The target is a type II toxin-antitoxin system HicB family antitoxin from a Solirubrobacterales bacterium.

Target sequence: MTEYAVVLEQSDDGSWWAYAPDIPGVISGAGTPEEAKSRFHGALDLYREELAKTGHELPPSRTRSAVVSV

Starting nanobody, numbered sequentially along the chain: QVQLQESGGGLVQAGGSLTLSCAVSGLTFSDYNYGWFRQAPGKEREFVAAINRVLGLTYYTDSVKGRFTISRDNAKNTVFLQMNSLKPEDTAVYYCAAWGRVYDRSIGRRRVRNYWGQGTQVTVSS

The two are predicted to dock like this:
């Protein structure tokens, strides 16, 4: 099981978008960050399946995230 | 100015087919992901299909897989949704969407940008 860091980013219209820095081209959106993350997970599974049809794998996971208080 | 203009909606009998089109202007067409979302009365907007800019791979929500096909024509800056074997449950307003991470000079970094069309009504009668 490979884990990827996921960024949850709010757009100007208030919608939420999920993407992984290590997985270019897969971005999912929803009205809440929780739903956007859930939809991203589903999209990533489908992307992995499509890549596998041509003998490709997801890129390596090379990103962690951290939170600091200011 | 960015514009996404949907067309092709209408009334169709169950089992029928429709093709939705989305004409895109004001964007570098190849820099974005495109997709279709739909919203039925009293429900939240839900994802239907997407075509990503990297590799042109396509994704579908489970309820439409095998029945709907998203595609794009880079020469015409147009996104399509071919809808076959339509069911009454597919009745909704269908929205074209574009999204991507783009450089924003005003904040000096990349951020998500998304755009929506105005929607086109699809009604599937039993």
């Amino acid at each position: 099981m490979t884990e990827y860091a996921v960024v949850l980013e709010q757009s100007d219209d208030g919608s939420w978008w999920a993407y992984a820095p290590d997985i270019p081209g897969v971005i999912s959106g929803a009205g809440t960050p929780e739903e956007a993350k859930s939809r991203f997970h589903g999209a990533l599974d489908l992307y992995r399946e499509e890549l596998a049809k041509t003998g490709h794998e997801l890129p390596p996971s090379r990103t962690r995230s951290a939170v600091v208080s200011v | 100015q960015v514009q996404l203009q949907e067309s092709g909606g209408g009334l169709v009998q169950a089992g029928g087919s429709l093709t939705l089109s989305c004409a895109v202007s004001g964007l570098t067409f190849s820099d974005y992901n495109y997709g279709w979302f739909r919203q039925a009365p009293g429900k939240e907007r839900e994802f239907v299909a997407a075509i990503n800019r990297v590799l042109g791979l396509t994704y579908y929500t489970d309820s439409v897989k095998g029945r709907f096909t998203i595609s794009r024509d880079n020469a015409k800056n147009t996104v399509f949704l071919q809808m076959n074997s339509l069911k009454p449950e597919d009745t909704a307003v269908y929205y074209c969407a574009a999204w991507g991470r783009v450089y924003d000079r005003s904040i000096g970094r990349r951020r998500v940008r998304n755009y929506w069309g105005q929607g086109t009504q699809v009604t599937v009668s039993s």

All structures and outcomes here were computed, and none was measured in an experiment.

## Trial 1: Asparagine 114 to methionine

The nanobody's Asn114, in CDR3, hydrogen-bonded to the target's Ser11 and Asp13 and lay against Trp17. With methionine in its place, the target was predicted to be engaged far worse than by the baseline, the best design so far.

No reliable pose emerged, so there were no new contacts to inspect. Methionine is longer and lacks the amide, and it probably fitted this polar site poorly. The starting design remained the baseline.

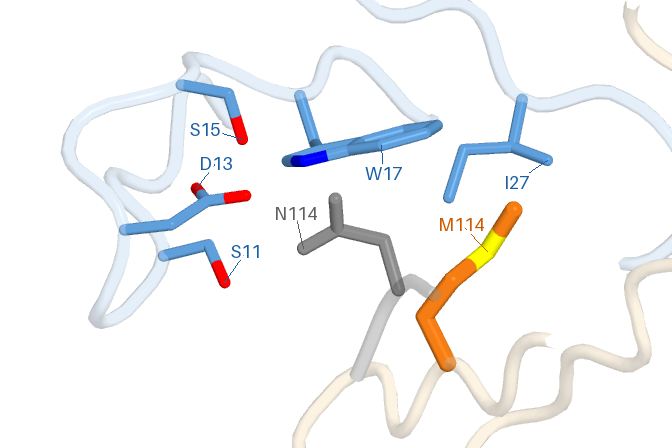
Asparagine 114 to methionine near the target's Ser11, Asp13 and Trp17, with the old side chain gray, the new one orange and target residues blue. Only one of the repeated predictions is pictured each time, with dashes for its possible hydrogen bonds; the text follows the consensus of the predictions, so the two can differ.

## Trial 2: Leucine 57 to asparagine

Leu57, in CDR2, rested on Tyr47 and Glu50 of the target's helix. Changing it to asparagine diminished predicted binding.

Asn57 kept Glu50 but lost Tyr47, and although the nanobody's Leu55 picked up the target's Leu51, that did not compensate. A polar amide was likely a poor cover for this largely greasy helix face. Leucine stayed.

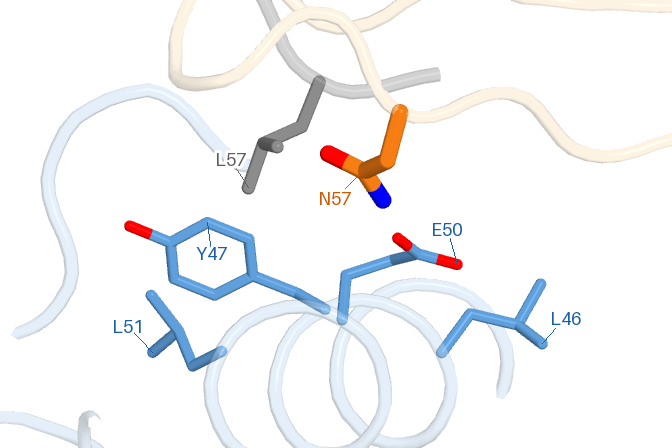
Leucine 57 to asparagine, with the target's Leu46, Tyr47, Glu50 and Leu51.

## Trial 3: Leucine 55 to glutamine

Leu55, also in CDR2, only grazed the target's Tyr47 and Leu51. Against the baseline, the glutamine variant came out far weaker in the prediction.

The complex could not be modelled with confidence. Such light contacts hardly explain so large a drop, though a polar group may be unwelcome beside these hydrophobic residues. The mutation was dropped.

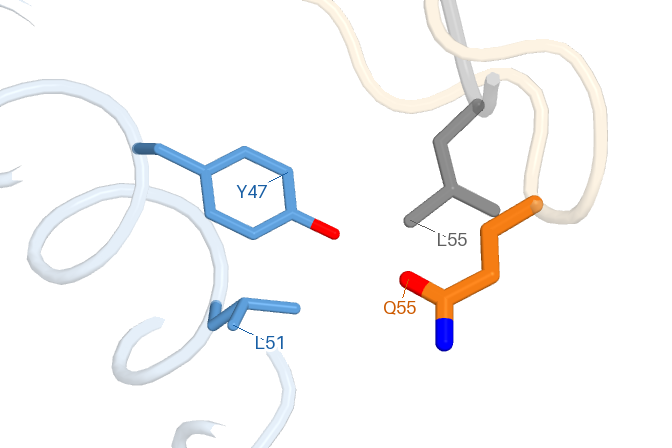
Leucine 55 to glutamine, with the target's Tyr47 and Leu51.

## Trial 4: Asparagine 114 to histidine

Histidine was next to replace Asn114, the partner of the target's Ser11, Asp13 and Trp17. What followed was a steep decline in predicted binding.

His114 kept both hydrogen bonds and the packing on Trp17, but the nanobody's framework residue Trp116 lost its hydrogen bond to Asp13. The bulkier ring may have disturbed the local geometry, which suggests that size matters here as well as polarity. Asparagine was retained.

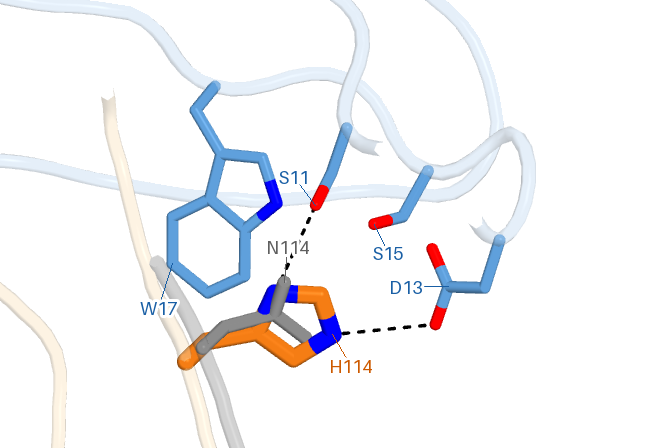
Asparagine 114 to histidine, with the target's Ser11, Asp13, Ser15 and Trp17.

## Trial 5: Arginine 111 to glycine

Arg111, in CDR3, formed a salt bridge with Asp12 in a target loop. All told, the glycine variant was expected to bind much more weakly.

It yielded no trustworthy pose. Glycine removes the positive charge facing an acidic stretch of the target and also makes the backbone more flexible, and either could have contributed. The baseline did not change.

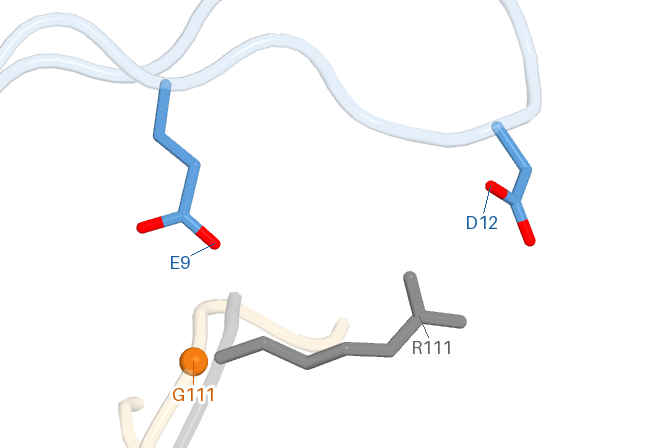
Arginine 111 to glycine, with the target's Glu9 and Asp12.

## Trial 6: Valine 112 to tyrosine

Val112, in CDR3, sat against the target's Glu9, Trp17 and Tyr19, and its backbone hydrogen-bonded to Glu9. The tyrosine variant's predicted binding underperformed the baseline.

The nanobody shifted on the target, and Tyr112 kept only Tyr19. The nanobody's Asn33 and Glu44 found hydrogen bonds to the target's backbone, and its Phe47 moved from Arg39 to Leu46. Meanwhile Val54 lost the target's Gly25, and Trp99 lost Trp17. The ring was probably too large for the space valine filled, so valine stayed.

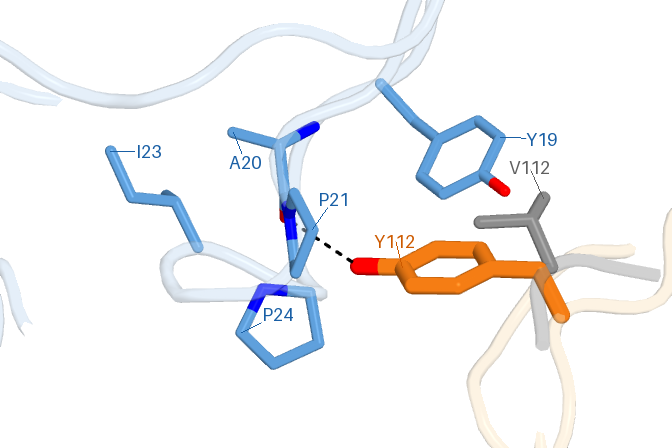
Valine 112 to tyrosine, with the old binder laid onto the new pose and the target's Tyr19, Pro21, Ile23 and Pro24 drawn.

## Trial 7: Glycine 100 to alanine

Gly100, in CDR3, made only glancing contact with the target's Ile27. With alanine there, the target was predicted to be engaged better than by the baseline.

Ala100 touched Ile27 just as lightly, so its contacts do not explain the gain. One possibility is that alanine, which allows fewer backbone conformations, steadied the loop between Trp99 and Arg101. This variant became the baseline.

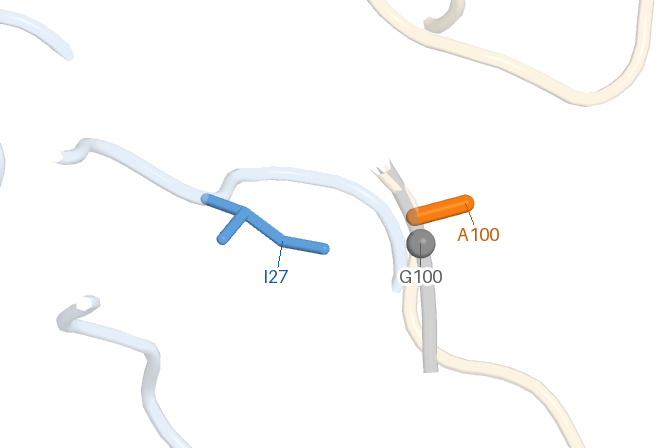
Glycine 100 to alanine, with the target's Ile27.

## Trial 8: Leucine 57 to tyrosine

In the new baseline, Leu57 lay across the target's Leu46, Tyr47 and Glu50. Swapping it for tyrosine reduced computed binding.

Tyr57 held Tyr47 and Glu50 but let go of Leu46, while the nanobody's Asn52 gained a hydrogen bond to the backbone of the target's Gly25. Like asparagine before it, tyrosine brought a polar group to a mostly nonpolar surface, which may have been the cost. It was not kept.

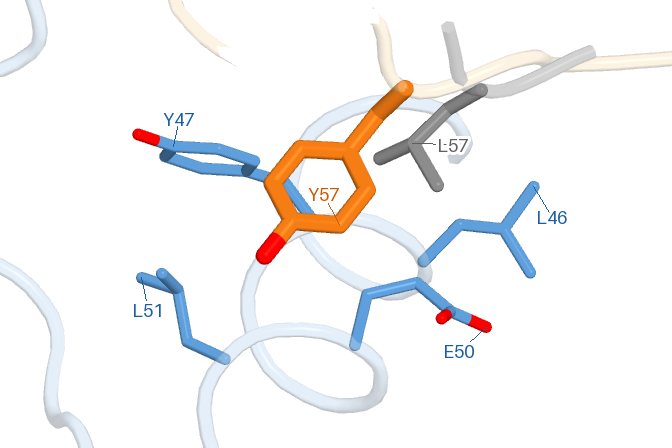
Leucine 57 to tyrosine, with the target's Leu46, Tyr47, Glu50 and Leu51.

## Trial 9: Asparagine 52 to threonine

Asn52, in CDR2, just brushed Gly25 and Val26 in a target loop. Threonine compared with the baseline as the weaker predicted binder.

Thr52 skimmed only Gly25, and the nanobody's Val54 lost a contact it had been making with the target's Tyr47. The short, branched side chain probably reached even less of the loop and may have nudged its neighbors. The baseline stood.

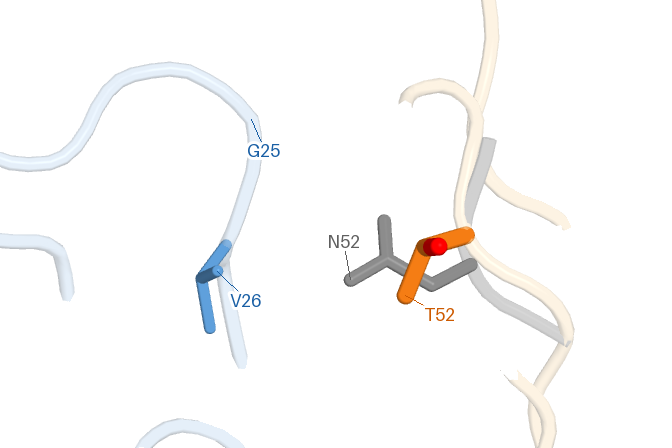
Asparagine 52 to threonine, with the target's Gly25 and Val26.

## Trial 10: Asparagine 52 to tyrosine

The same Asn52, at the fringe of the target's Gly25 and Val26, was then changed to tyrosine. The result was an improvement in predicted binding.

Tyr52 nestled against Val26, Ile27 and Ala43 and hydrogen-bonded to Ser28 and the backbone of Ile27. The nanobody's Leu55 also gained the target's Leu51, and Tyr59 gained Gly42. The ring apparently filled a gap between loop and helix that the shorter residues could not span, bringing its hydroxyl to polar partners. Tyr52 joined Ala100 in the baseline.

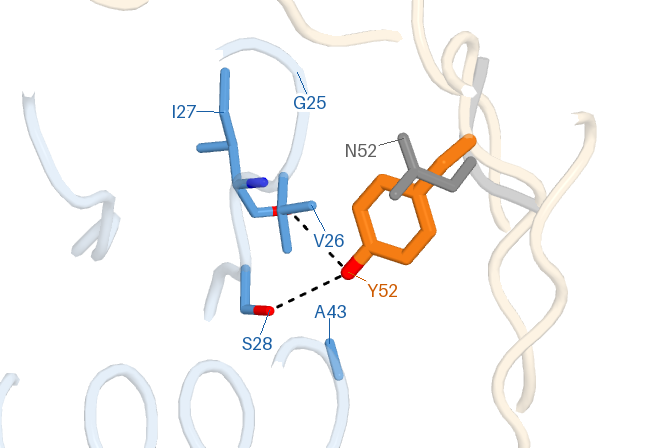
Asparagine 52 to tyrosine, with the target's Val26, Ile27, Ser28 and Ala43.

## Trial 11: Valine 112 to alanine

Val112 still contacted the target's Glu9, Trp17 and Tyr19, with its backbone bonded to Glu9. Overall, the alanine variant was modelled as binding far more weakly.

Ala112 preserved the backbone bond but packed only on Trp17. A new salt bridge from the nanobody's Arg109 to Glu9 did not make up the difference. With tyrosine seemingly too large and alanine too small, this site appeared to need a close hydrophobic fit. Valine was kept.

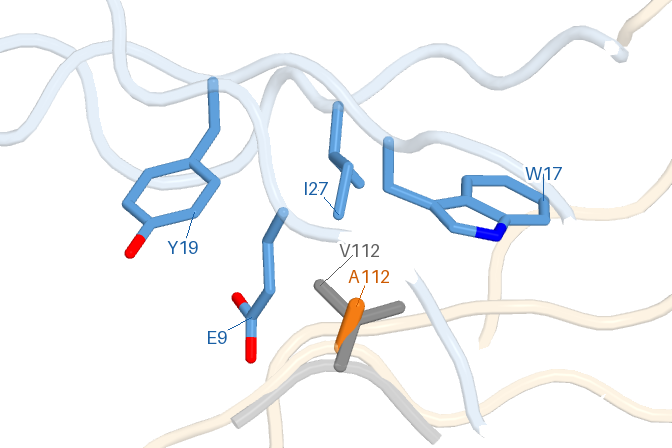
Valine 112 to alanine, with the target's Glu9, Trp17, Tyr19 and Ile27.

## Trial 12: Tryptophan 99 to methionine

Trp99, in CDR3, pressed against the target's Trp17 and Ile27 and hydrogen-bonded to the Ile27 backbone. In the prediction, the methionine variant fell short of the baseline.

Met99 still touched both residues but lacked the hydrogen bond. Ile27 also lost contact with the nanobody's Arg101 and gained it with Val112. Methionine seemed to supply some of the hydrophobic bulk without the indole's flat surface or NH donor. Tryptophan remained.

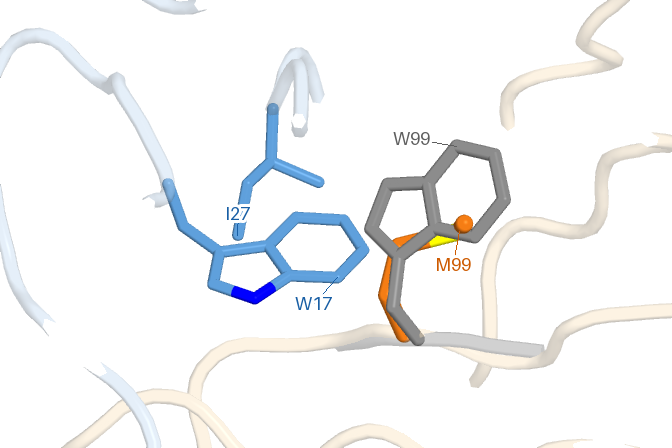
Tryptophan 99 to methionine, with the target's Trp17 and Ile27.

## Trial 13: Tryptophan 99 to arginine

Arginine was also tried in place of Trp99, with its contacts to the target's Trp17 and Ile27. This variant was predicted to engage the target much less well than the baseline.

Arg99 touched only Trp17. The nanobody's Tyr52 lost its hydrogen bond to the Ile27 backbone, and Asn114 lost its bond to Ser11. A charge in this hydrophobic patch probably unsettled both CDR2 and CDR3, which would account for a larger drop than with methionine. The mutation was discarded.

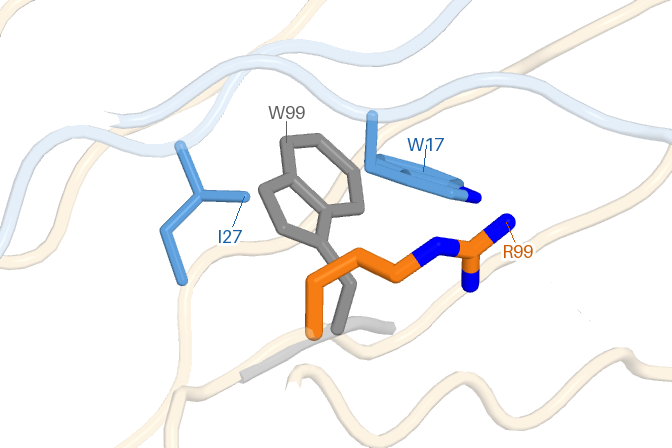
Tryptophan 99 to arginine, with the target's Trp17 and Ile27.

## Trial 14: Leucine 55 to valine

By now Leu55 was resting on the target's Tyr47 and Leu51. Shortening it to valine left predicted binding essentially unaffected.

Val55 gave up both contacts and merely grazed Glu50, so that packing seemed to contribute little. Taken with the glutamine result, this suggested that nonpolar character mattered more here than reach. The baseline kept leucine.

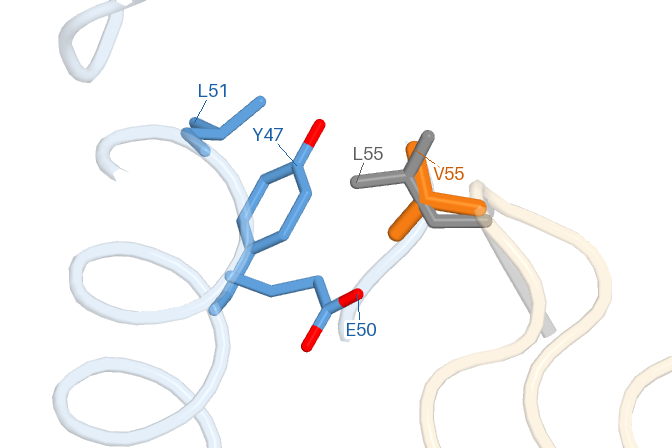
Leucine 55 to valine, with the target's Tyr47, Glu50 and Leu51.

## Trial 15: Asparagine 114 to phenylalanine

Asn114, still bonded to the target's Ser11 and Asp13 beside Trp17, was replaced with phenylalanine. Relative to the baseline, computed binding was far weaker.

Phe114 touched all three residues but made no hydrogen bonds. The nanobody's Arg111 lost its salt bridge to Asp12, and Tyr52 lost its bond to the Ile27 backbone. Every replacement tried here was larger than asparagine, pointing to a tight site suited to a small polar residue. Asparagine stayed.

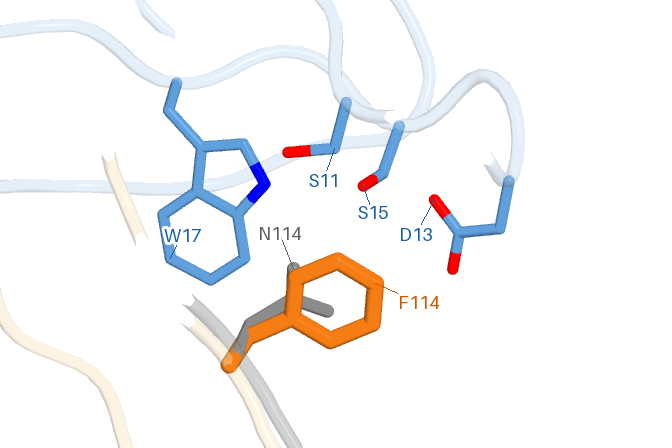
Asparagine 114 to phenylalanine, with the target's Ser11, Asp13, Ser15 and Trp17.

## Trial 16: Valine 54 to phenylalanine

Val54, in CDR2, lay against Gly25 in the target's loop and Tyr47 in its helix. Introducing phenylalanine brought a decline in predicted binding.

Phe54 found no consistent contact with the target, and the neighboring Leu55 lost the target's Leu51. The ring likely could not fit where valine had tucked in. It was not carried forward.

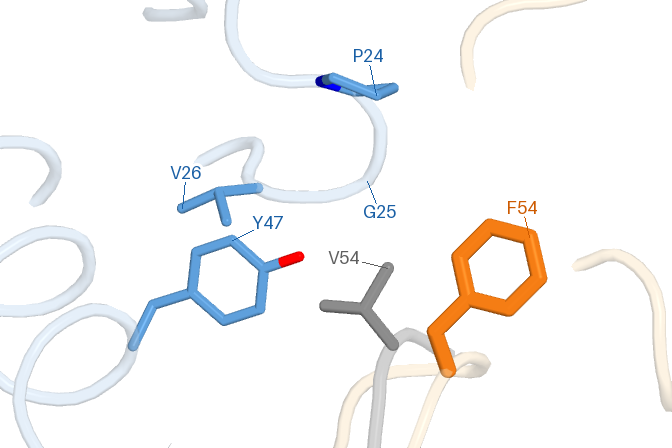
Valine 54 to phenylalanine, with the target's Pro24, Gly25, Val26 and Tyr47.

## Trial 17: Tyrosine 59 to phenylalanine

Tyr59, in CDR2, covered Arg39, Gly42 and Leu46 along the target's helix. On balance, the phenylalanine variant was expected to bind about the same.

Phe59 retained Gly42 and Leu46 and lost Arg39. The ring therefore seemed to do the useful work, with little owed to the hydroxyl. The baseline kept tyrosine.

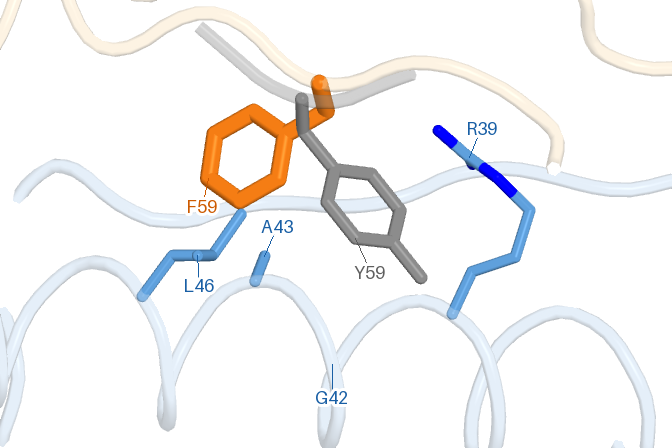
Tyrosine 59 to phenylalanine, with the target's Arg39, Gly42, Ala43 and Leu46.

## Trial 18: Leucine 57 to phenylalanine

At this point Leu57 touched the target's Leu46 and Tyr47. The phenylalanine variant's predicted binding outperformed the baseline.

Phe57 kept both and extended to Val26, Ala43 and Glu50. A broad, fully nonpolar ring probably suited this surface better than the smaller leucine or the more polar asparagine and tyrosine. Tyrosine was tried before Tyr52 was present, however, so its hydroxyl cannot be blamed with certainty. Phe57 entered the baseline.

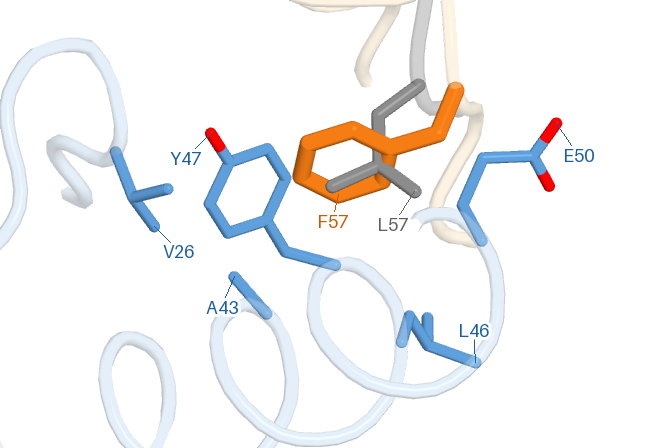
Leucine 57 to phenylalanine, with the target's Val26, Ala43, Leu46, Tyr47 and Glu50.

## Trial 19: Arginine 101 to valine

Arg101, in CDR3, leaned on the target's Tyr19 and Ile27. With valine in its place, the target was predicted to be engaged worse than by the baseline.

Val101 touched the same residues, leaving the drop unexplained by contacts. Arginine's length, or its charge near an acidic target, may have helped. Arginine was retained.

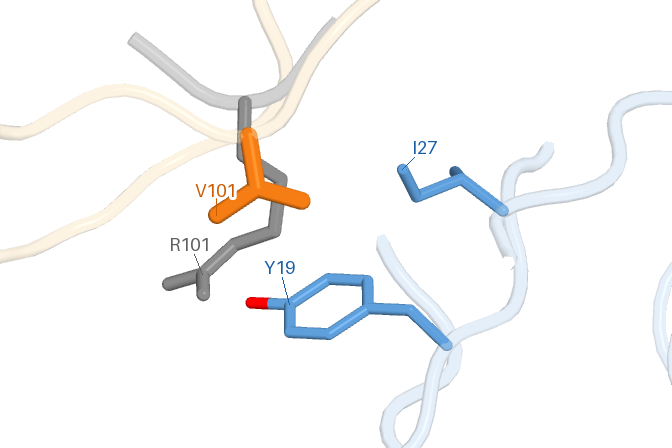
Arginine 101 to valine, with the target's Tyr19 and Ile27.

## What the predictions favor

The best design came from trial 18 and combined glycine 100 to alanine, asparagine 52 to tyrosine and leucine 57 to phenylalanine. Its interface was modelled with confidence, and its predicted binding was far better than that of the start.

Final sequence: QVQLQESGGGLVQAGGSLTLSCAVSGLTFSDYNYGWFRQAPGKEREFVAAIYRVLGFTYYTDSVKGRFTISRDNAKNTVFLQMNSLKPEDTAVYYCAAWARVYDRSIGRRRVRNYWGQGTQVTVSS

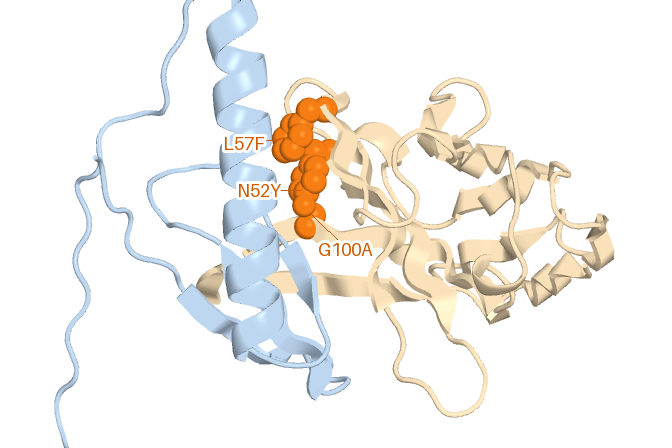
The whole final complex, with the target pale blue, the binder pale orange and the side chains that differ from the start as orange spheres.

Against the target's helix and the loop around Val26, the predictions favored aromatic rings at selected CDR2 positions. Tyrosine suited position 52, where it could hydrogen-bond to Ile27 and Ser28, and phenylalanine suited the hydrophobic surface under 57. Either ring served at 59. Position 54 preferred compact valine to phenylalanine, and 55 accepted leucine or valine.

Against the target's strands and acidic loop, they favored keeping most of CDR3 intact. That meant Trp99 on Trp17 and Ile27, Arg101 on Tyr19 and Ile27, Arg111 paired with Asp12, a snug Val112, and a small polar Asn114 bonded to Ser11 and Asp13. Alanine was preferred to glycine at 100.

The changes to avoid were added polarity at 55 and 57, replacing the indole at 99 (especially with a charge), removing either arginine, resizing 112, and extra bulk at 54 or 114.